# A minibinder on the surface of a Deinococcus acetyltransferase

The binder covered a mixed surface on an acetyltransferase from Deinococcus: an exposed strand near the N terminus, a neighboring loop and one face of a helix. The binder was a small protein of 65 residues. All structures here were modeled, so every effect on binding is a prediction rather than a measurement.

Target sequence: MMLYRTFGEADHAALQALDLRVQRHTDPSFDSLPEREREGRLHTSLPALKFYERSEHSFVAQDPQGTLQGFVFAQPVWQGDRPVVLMRTLTLSPDAPAGTAAGLMHAVVKSAYDTAVYELHYPLTPALLDAAQQEGANVIGQYAVQHLGSRNGTAPGQQLRLGGA

Starting binder: MAEVTVDRKNLEDVVVTVEEEFDGRRRRSTVLLEGSWLANLAEGTYPVVVDADDGEFVSLRLRIR

A model of the two together, with the target as the first chain:
Amino acid sequence: MMLYRTFGEADHAALQALDLRVQRHTDPSFDSLPEREREGRLHTSLPALKFYERSEHSFVAQDPQGTLQGFVFAQPVWQGDRPVVLMRTLTLSPDAPAGTAAGLMHAVVKSAYDTAVYELHYPLTPALLDAAQQEGANVIGQYAVQHLGSRNGTAPGQQLRLGGA
Amino acid sequence: MAEVTVDRKNLEDVVVTVEEEFDGRRRRSTVLLEGSWLANLAEGTYPVVVDADDGEFVSLRLRIR
Repeated sequence: MMLYRTFGEADHAALQALDLRVQRHTDPSFDSLPEREREGRLHTSLPALKFYERSEHSFVAQDPQGTLQGFVFAQPVWQGDRPVVLMRTLTLSPDAPAGTAAGLMHAVVKSAYDTAVYELHYPLTPALLDAAQQEGANVIGQYAVQHLGSRNGTAPGQQLRLGGA
Repeated sequence: MAEVTVDRKNLEDVVVTVEEEFDGRRRRSTVLLEGSWLANLAEGTYPVVVDADDGEFVSLRLRIR
């Protein structure tokens, strides 16, 4: 059983540790990357944590042992004449129980309703596939990152290519 | 939204019955707030969501004092 709650300063270290552990688990070469690239791939810089703890739509998943098993960073964004809630990031511990992504999404859904927002938008990542299907989500496109300027960006995932290596 | 207050000095499991209106429907659910969750929270008020005994998600306001 999982508790989905807002987070604050007391959670920062645990969130940063979870983020790092997930990055290392996902990318075996993570620790070999230049420091700027490693920092760019992490989601839990102090500015990001301070922003999302005030967003009203961001949550952590805490198990009965007190361990954080996932988090979702979400915020309102304007689309047309009304806001939607964008789930910008959803991260699960490798040890997260089945259903943790659905619970995090549901917490965001309830907080969106509390602010009279009736659309939830998100990149459809592997962690979200089952929850999105159960909720009947419509797929409207792909989510990508493009580096701007000459350098110093870190992009998660793979460069967009057609065909093989 | 129901509010539950818990003293940090007395962290035991808490069973709460919550009546909730969501998308025009009312329902009544029973939730368990495990003392171990509560022991790791700083003082404050938290909007939370938990699994109910009927498999639904229930939201409440949790005050730790």

At the start, the binder's fourth strand paired with the target's strand at Y4 and T6. The binder's helix lay near the target loop around P64, and its second and fifth strands faced the target helix carrying H106, K110 and Y113. Each step was compared with the template, the best design up to that point.

## 1. M to R at position 1

Changing M to R at position 1 gave a poorer predicted binder. The binder's terminal methionine had only grazed target D114. Arginine might have paired with that acid, but the variant could not be placed reliably, leaving the loss unexplained.

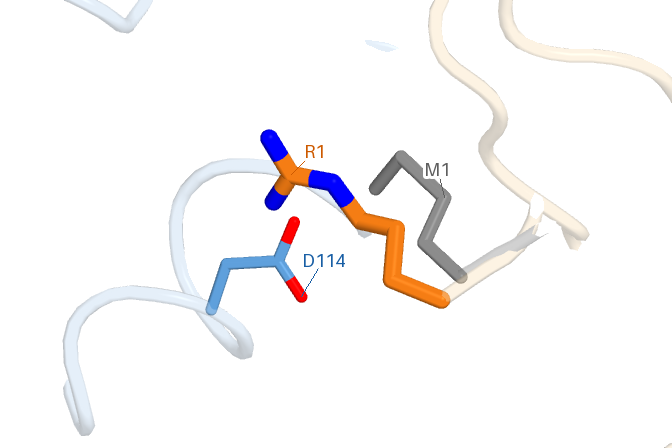
M to R at position 1, overlaid on the earlier pose near target D114, with the old side chain gray, the new one orange and target residues blue. Only one of the repeated predictions is pictured each time, with dashes for its possible hydrogen bonds; the text follows the consensus of the predictions, so the two can differ.

## 2. V to W at position 48

V to W at position 48 was predicted to be damaging. This valine, in the binder's pairing strand, had rested against target L3 and R5. Tryptophan may have been too bulky there, although its binding geometry was uncertain.

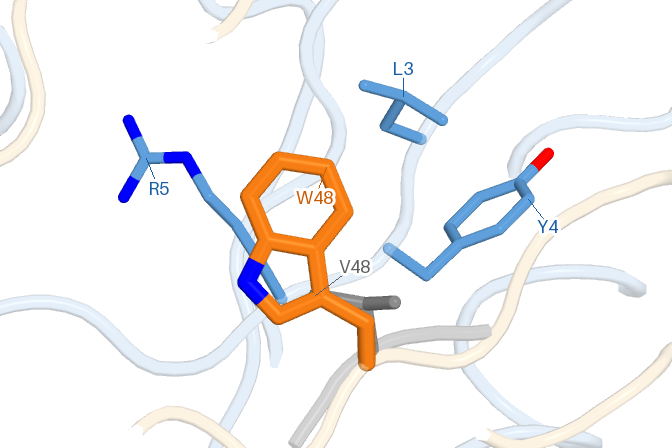
V to W at position 48, with target L3, Y4 and R5.

## 3. F to W at position 57

The mutation F to W at position 57 was predicted to be neutral. From the binder's fifth strand, phenylalanine had lain against target Y4, G103 and H106. No dependable pose showed what the larger ring did, and the template stayed.

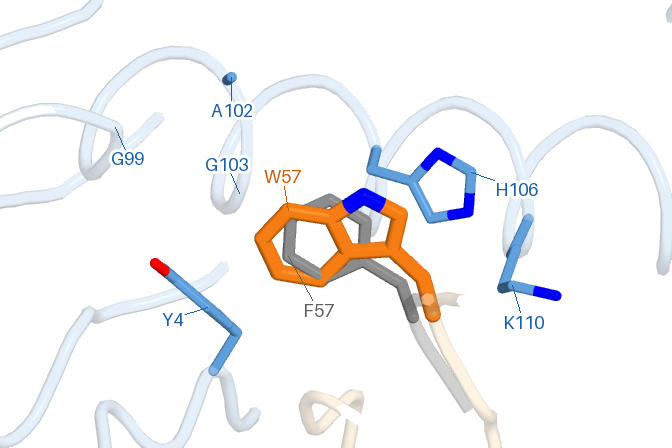
F to W at position 57, with target Y4, G103, H106 and K110.

## 4. W to F at position 37

W to F at position 37 was predicted to be tolerated but was not kept. The tryptophan in the binder's helix had covered target M1 to L3, D63 and P64. Phenylalanine could plausibly supply similar nonpolar surface, but the modeled complex was too uncertain to confirm this.

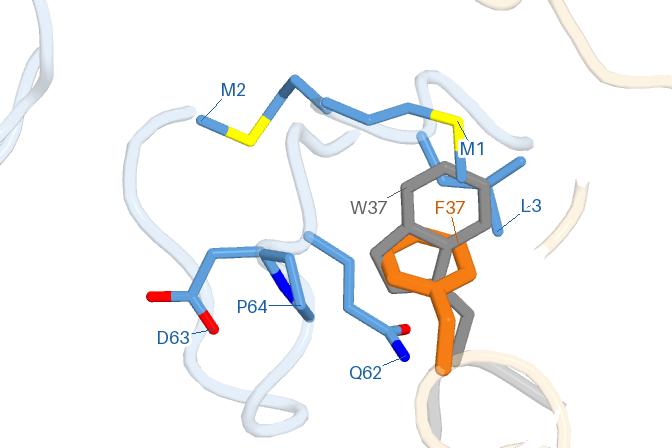
W to F at position 37, with target M1 to L3 and Q62 to P64.

## 5. P to K at position 47

With P to K at position 47, the design was a far better predicted binder and became the template. Proline, in the pairing strand, had contacted only target T6. Lysine kept that pairing, added a hydrogen bond from its backbone to T6, lay along target F59, and hydrogen-bonded to target S111 and the backbone of E56.

Proline lacks a backbone NH and has little reach, so lysine probably improved both strand pairing and side-chain fit. Elsewhere, the backbone of binder D23 gained a hydrogen bond to target Y113, while binder E34 and S36 lost contact with target P64.

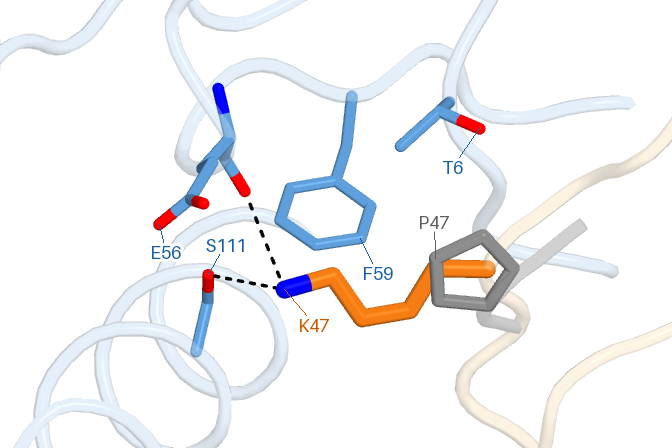
P to K at position 47, with target T6, E56, F59 and S111.

## 6. K to S at position 47 and V to L at position 48

Together, K to S at position 47 and V to L at position 48 were predicted to be deleterious. Serine preserved the backbone bonds to target T6 but lost E56, F59 and S111. Leucine touched target R5 as well as L3. Losing lysine's reach was a plausible cause, but the two effects could not be separated.

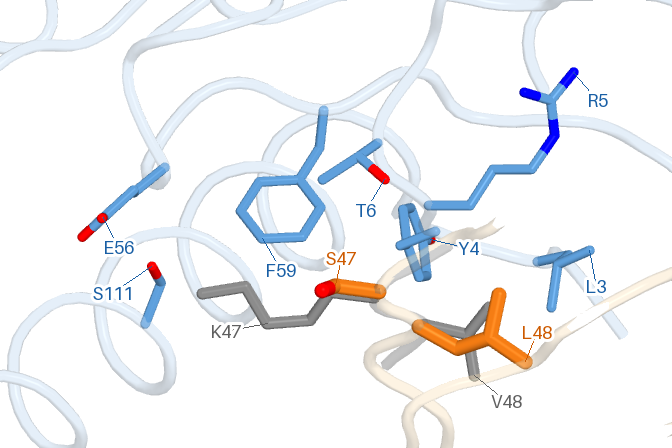
K to S at position 47 and V to L at position 48, with target L3 to T6, E56, F59 and S111.

## 7. V to W at position 48 and F to S at position 57

Combining V to W at position 48 with F to S at position 57 made the design less likely to bind, by the model. Tryptophan added target R5 to valine's L3 contact, while serine replaced ring packing against target H106 with a hydrogen bond. Tryptophan alone had been unfavorable on an earlier template, so serine's share was unclear.

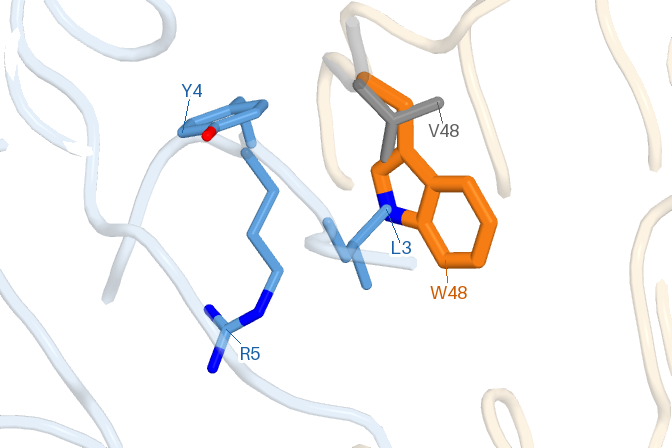
V to W at position 48, with target L3, Y4 and R5.

## 8. L to M at position 41

L to M at position 41 was predicted to be beneficial and entered the template. From a binder loop, leucine had touched target R5, whereas methionine reached L3 too. Its flexible, unbranched side chain probably fitted this patch more closely. Binder W37 also regained contacts with target M2 and Q62.

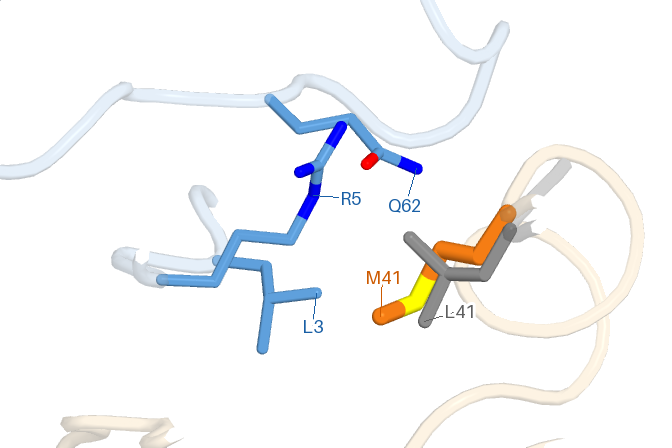
L to M at position 41, with target L3, R5 and Q62.

## 9. D to R at position 23

Changing D to R at position 23 left predicted binding about the same. The aspartate, in a binder loop, had only brushed target Y113. Arginine lay against the tyrosine, but the added contact brought no clear benefit, and the template stood.

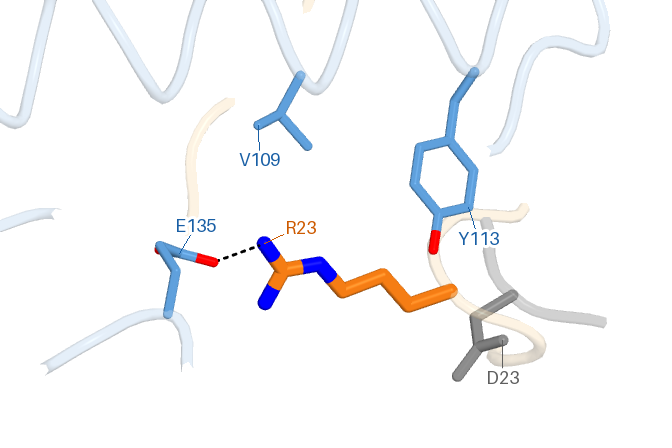
D to R at position 23, with target V109, Y113 and E135.

## 10. V to F at position 48

V to F at position 48 produced a much poorer predicted binder. Valine had touched target L3, and phenylalanine touched both L3 and R5. However, binder W37 lost its hydrogen bond to the backbone of target M1, and binder N40 left target G66. As with tryptophan, extra bulk may have disturbed the surrounding fit.

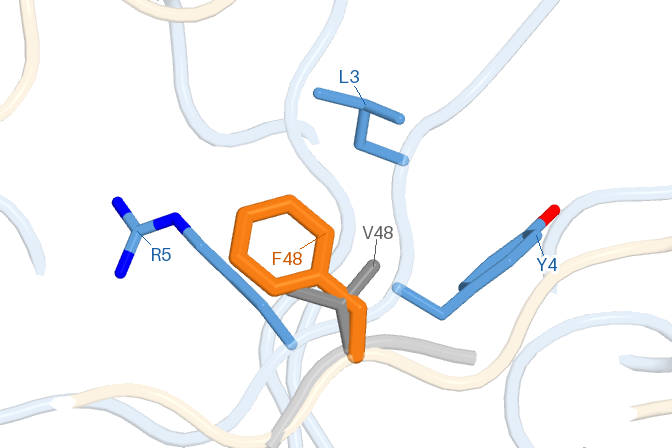
V to F at position 48, with target L3, Y4 and R5.

## 11. E to N at position 20 and D to E at position 51

The pair E to N at position 20 and D to E at position 51 was predicted to be advantageous, and both were carried forward. In the binder's second strand, E20 had formed a salt bridge with target K110 but also sat near the negative D114. Asparagine hydrogen-bonded to K110 without that repulsion. Binder E21, F22 and V48 gained contacts with target K110, V109 and R5, respectively.

Neither residue at position 51 held a lasting contact with the target. Charge relief at position 20 was therefore a reasonable explanation, though neither mutation was tested alone.

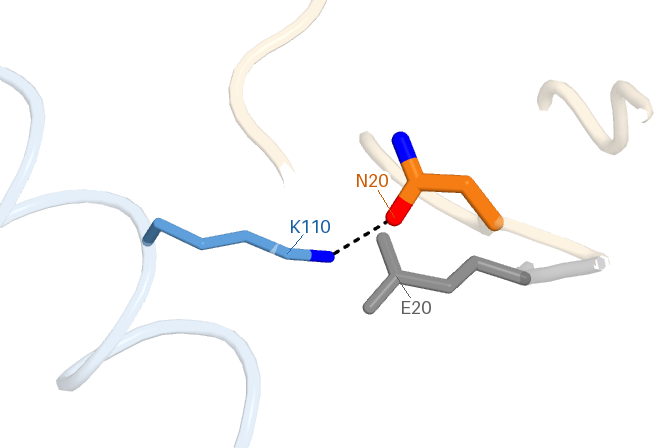
E to N at position 20, with target K110.

## 12. E to D at position 34

E to D at position 34 was predicted to be harmless, with no gain to justify keeping it. The glutamate, in a binder loop, had skimmed target M1 and P64, and the shorter aspartate engaged neither consistently. This peripheral position seemed to contribute little.

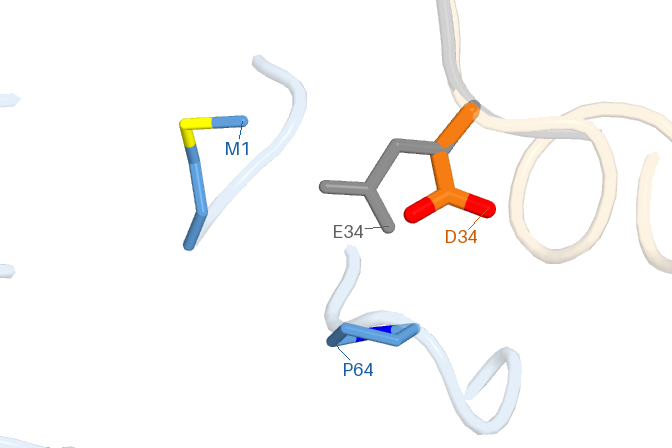
E to D at position 34, with target M1 and P64.

## 13. W to R at position 37

By the model, W to R at position 37 made the design less likely to bind. Arginine hydrogen-bonded to the backbones of target M1 and Q62 and touched P64, but gave up tryptophan's packing against M1, M2 and L3. Binder M41 also lost target L3. Since phenylalanine had been tolerated, this patch appeared to prefer an aromatic partner.

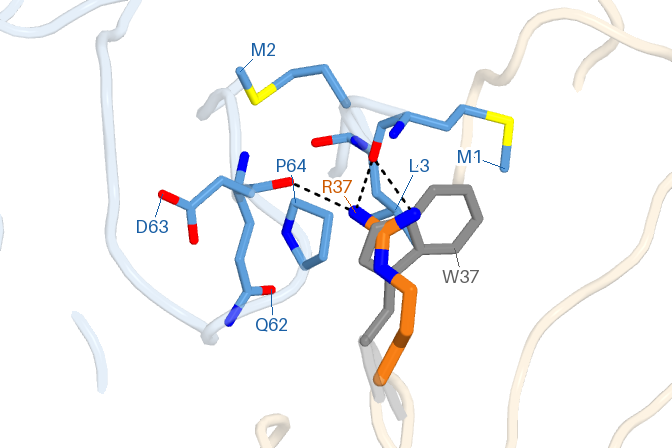
W to R at position 37, with target M1 to L3 and Q62 to P64.

## 14. M to Q at position 41 and V to I at position 48

M to Q at position 41 with V to I at position 48 was predicted to be severely damaging. Glutamine formed hydrogen bonds with target R5 and Q62 but lost methionine's contact with L3. Isoleucine touched the same target residues as valine, L3 and R5. Lost nonpolar contact, extra bulk or both could have been responsible.

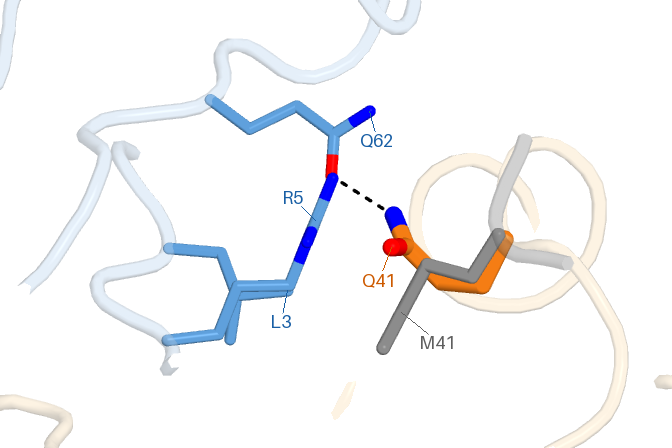
M to Q at position 41, with target L3, R5 and Q62.

## 15. M to K at position 41

The model predicted M to K at position 41 to be very harmful. Lysine hydrogen-bonded to target Q62, but lost L3 and brought a positive charge close to R5. Binder Y46 also lost its contact with that arginine. Repulsion probably compounded the loss of nonpolar packing also seen with glutamine.

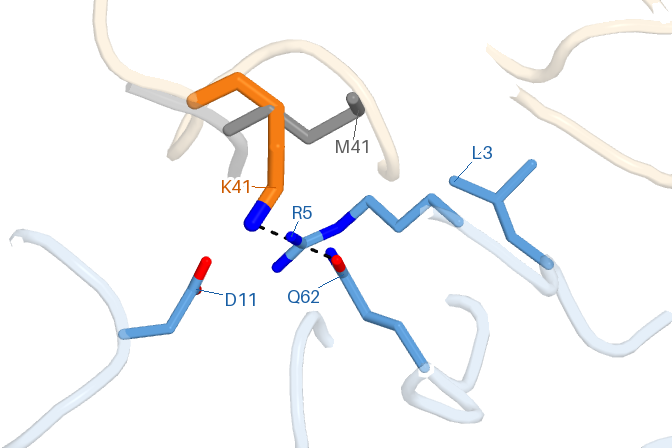
M to K at position 41, with target L3, R5, D11 and Q62.

## 16. F to L at position 57

F to L at position 57 was predicted to be neutral, so phenylalanine remained. Leucine kept target H106 and exchanged Y4 for K110. The binder's helix gained contacts with target P64, while its second strand lost some with K110 and V109. These shifts may have balanced, and a ring did not appear essential.

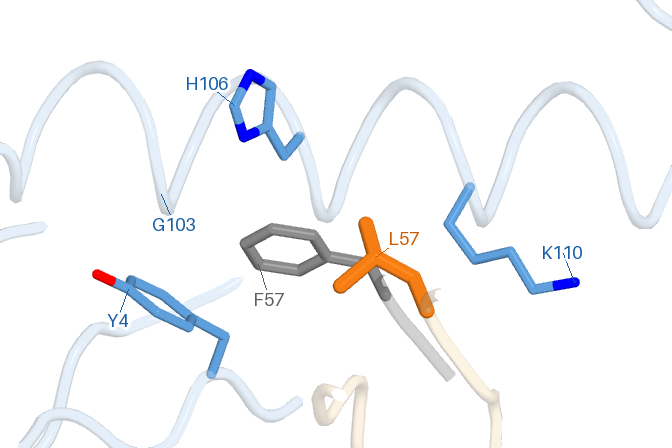
F to L at position 57, with target Y4, G103, H106 and K110.

## 17. M to V at position 1

A poorer predicted binder resulted from M to V at position 1. Methionine's faint contact with target D114 disappeared, as did the contact between binder V48 and target R5. These small changes did not readily explain the outcome.

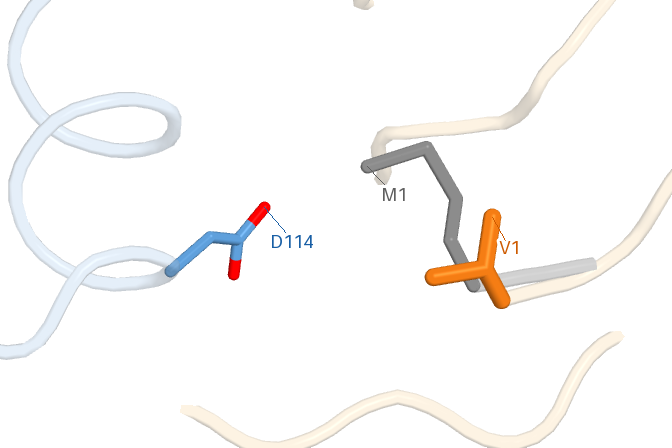
M to V at position 1, with target D114.

## 18. F to L at position 22

F to L at position 22 was predicted to be deleterious. From the binder's second strand, phenylalanine had nestled against target V109 and Y113, but leucine held neither. The neighboring binder residues E21 and D23 lost their backbone hydrogen bonds to target K110 and Y113, suggesting that the ring had anchored this segment.

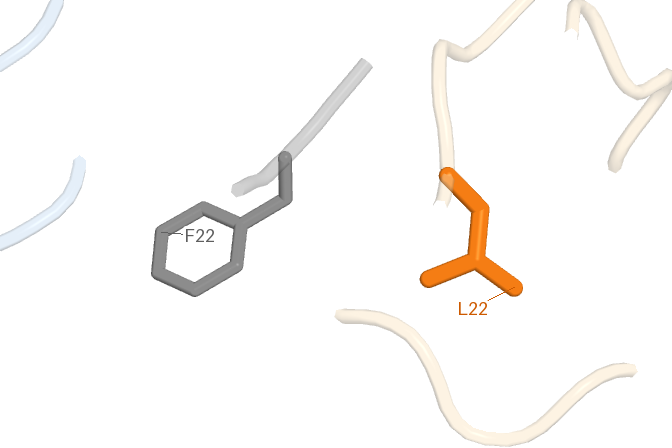
F to L at position 22, with the old binder overlaid on the new pose and no target residue near enough to draw.

## 19. D to R at position 23

On this template, D to R at position 23 was predicted to be helpful and was kept. Arginine retained aspartate's backbone hydrogen bond to target Y113 and also lay against the tyrosine. Binder E21 gained packing and a hydrogen bond with Y113, and binder K47 formed a salt bridge with target E56.

The same mutation had been neutral in step 9. The changes from step 11 may have positioned this loop to benefit from a longer side chain.

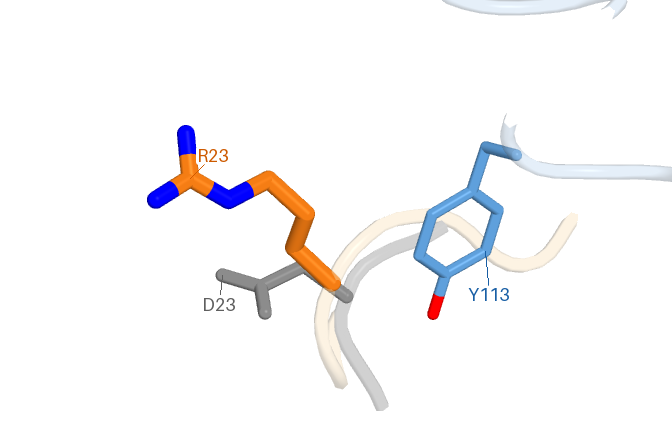
D to R at position 23, with target Y113.

## The final design

The best design overall came from step 19 and carried N20, R23, M41, K47 and E51. It was a far better predicted binder than the starting design, and its interface was modeled with confidence.

Final binder: MAEVTVDRKNLEDVVVTVENEFRGRRRRSTVLLEGSWLANMAEGTYKVVVEADDGEFVSLRLRIR

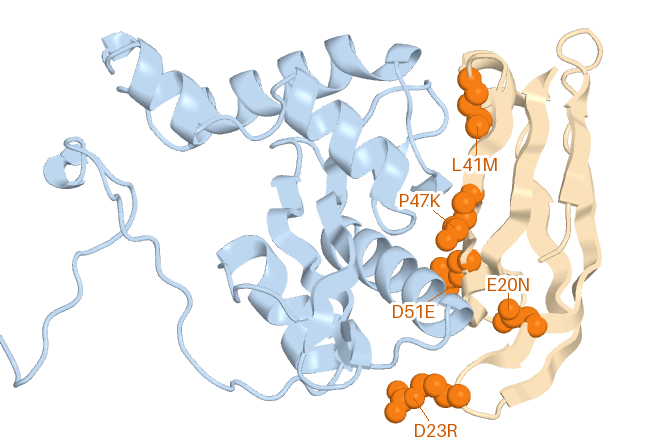
The final complex, with the target pale blue, the binder pale orange and side chains that differ from the start as orange spheres.

## What this target wants from a binder

The predictions favored a binder strand paired with target Y4 and T6 through positions 49 and 47. Lysine at 47 gave the largest gain, reaching target E56, F59 and S111. Position 48 did best as valine, and every variant with a larger residue there fared worse, alone or in combination.

Around target M1 to R5, the predictions favored an aromatic residue at binder position 37 and methionine at 41. Positive side chains at either position were unfavorable, and new hydrogen bonds did not make up for lost nonpolar packing.

Along the target helix, they favored phenylalanine at binder position 22 against V109 and Y113. Neutral asparagine at 20, near K110 and D114, was favored in combination with E51, and arginine at 23 helped only after those changes. Position 57 tolerated several large hydrophobic residues, while position 1 was best left as methionine, for reasons the contacts did not reveal.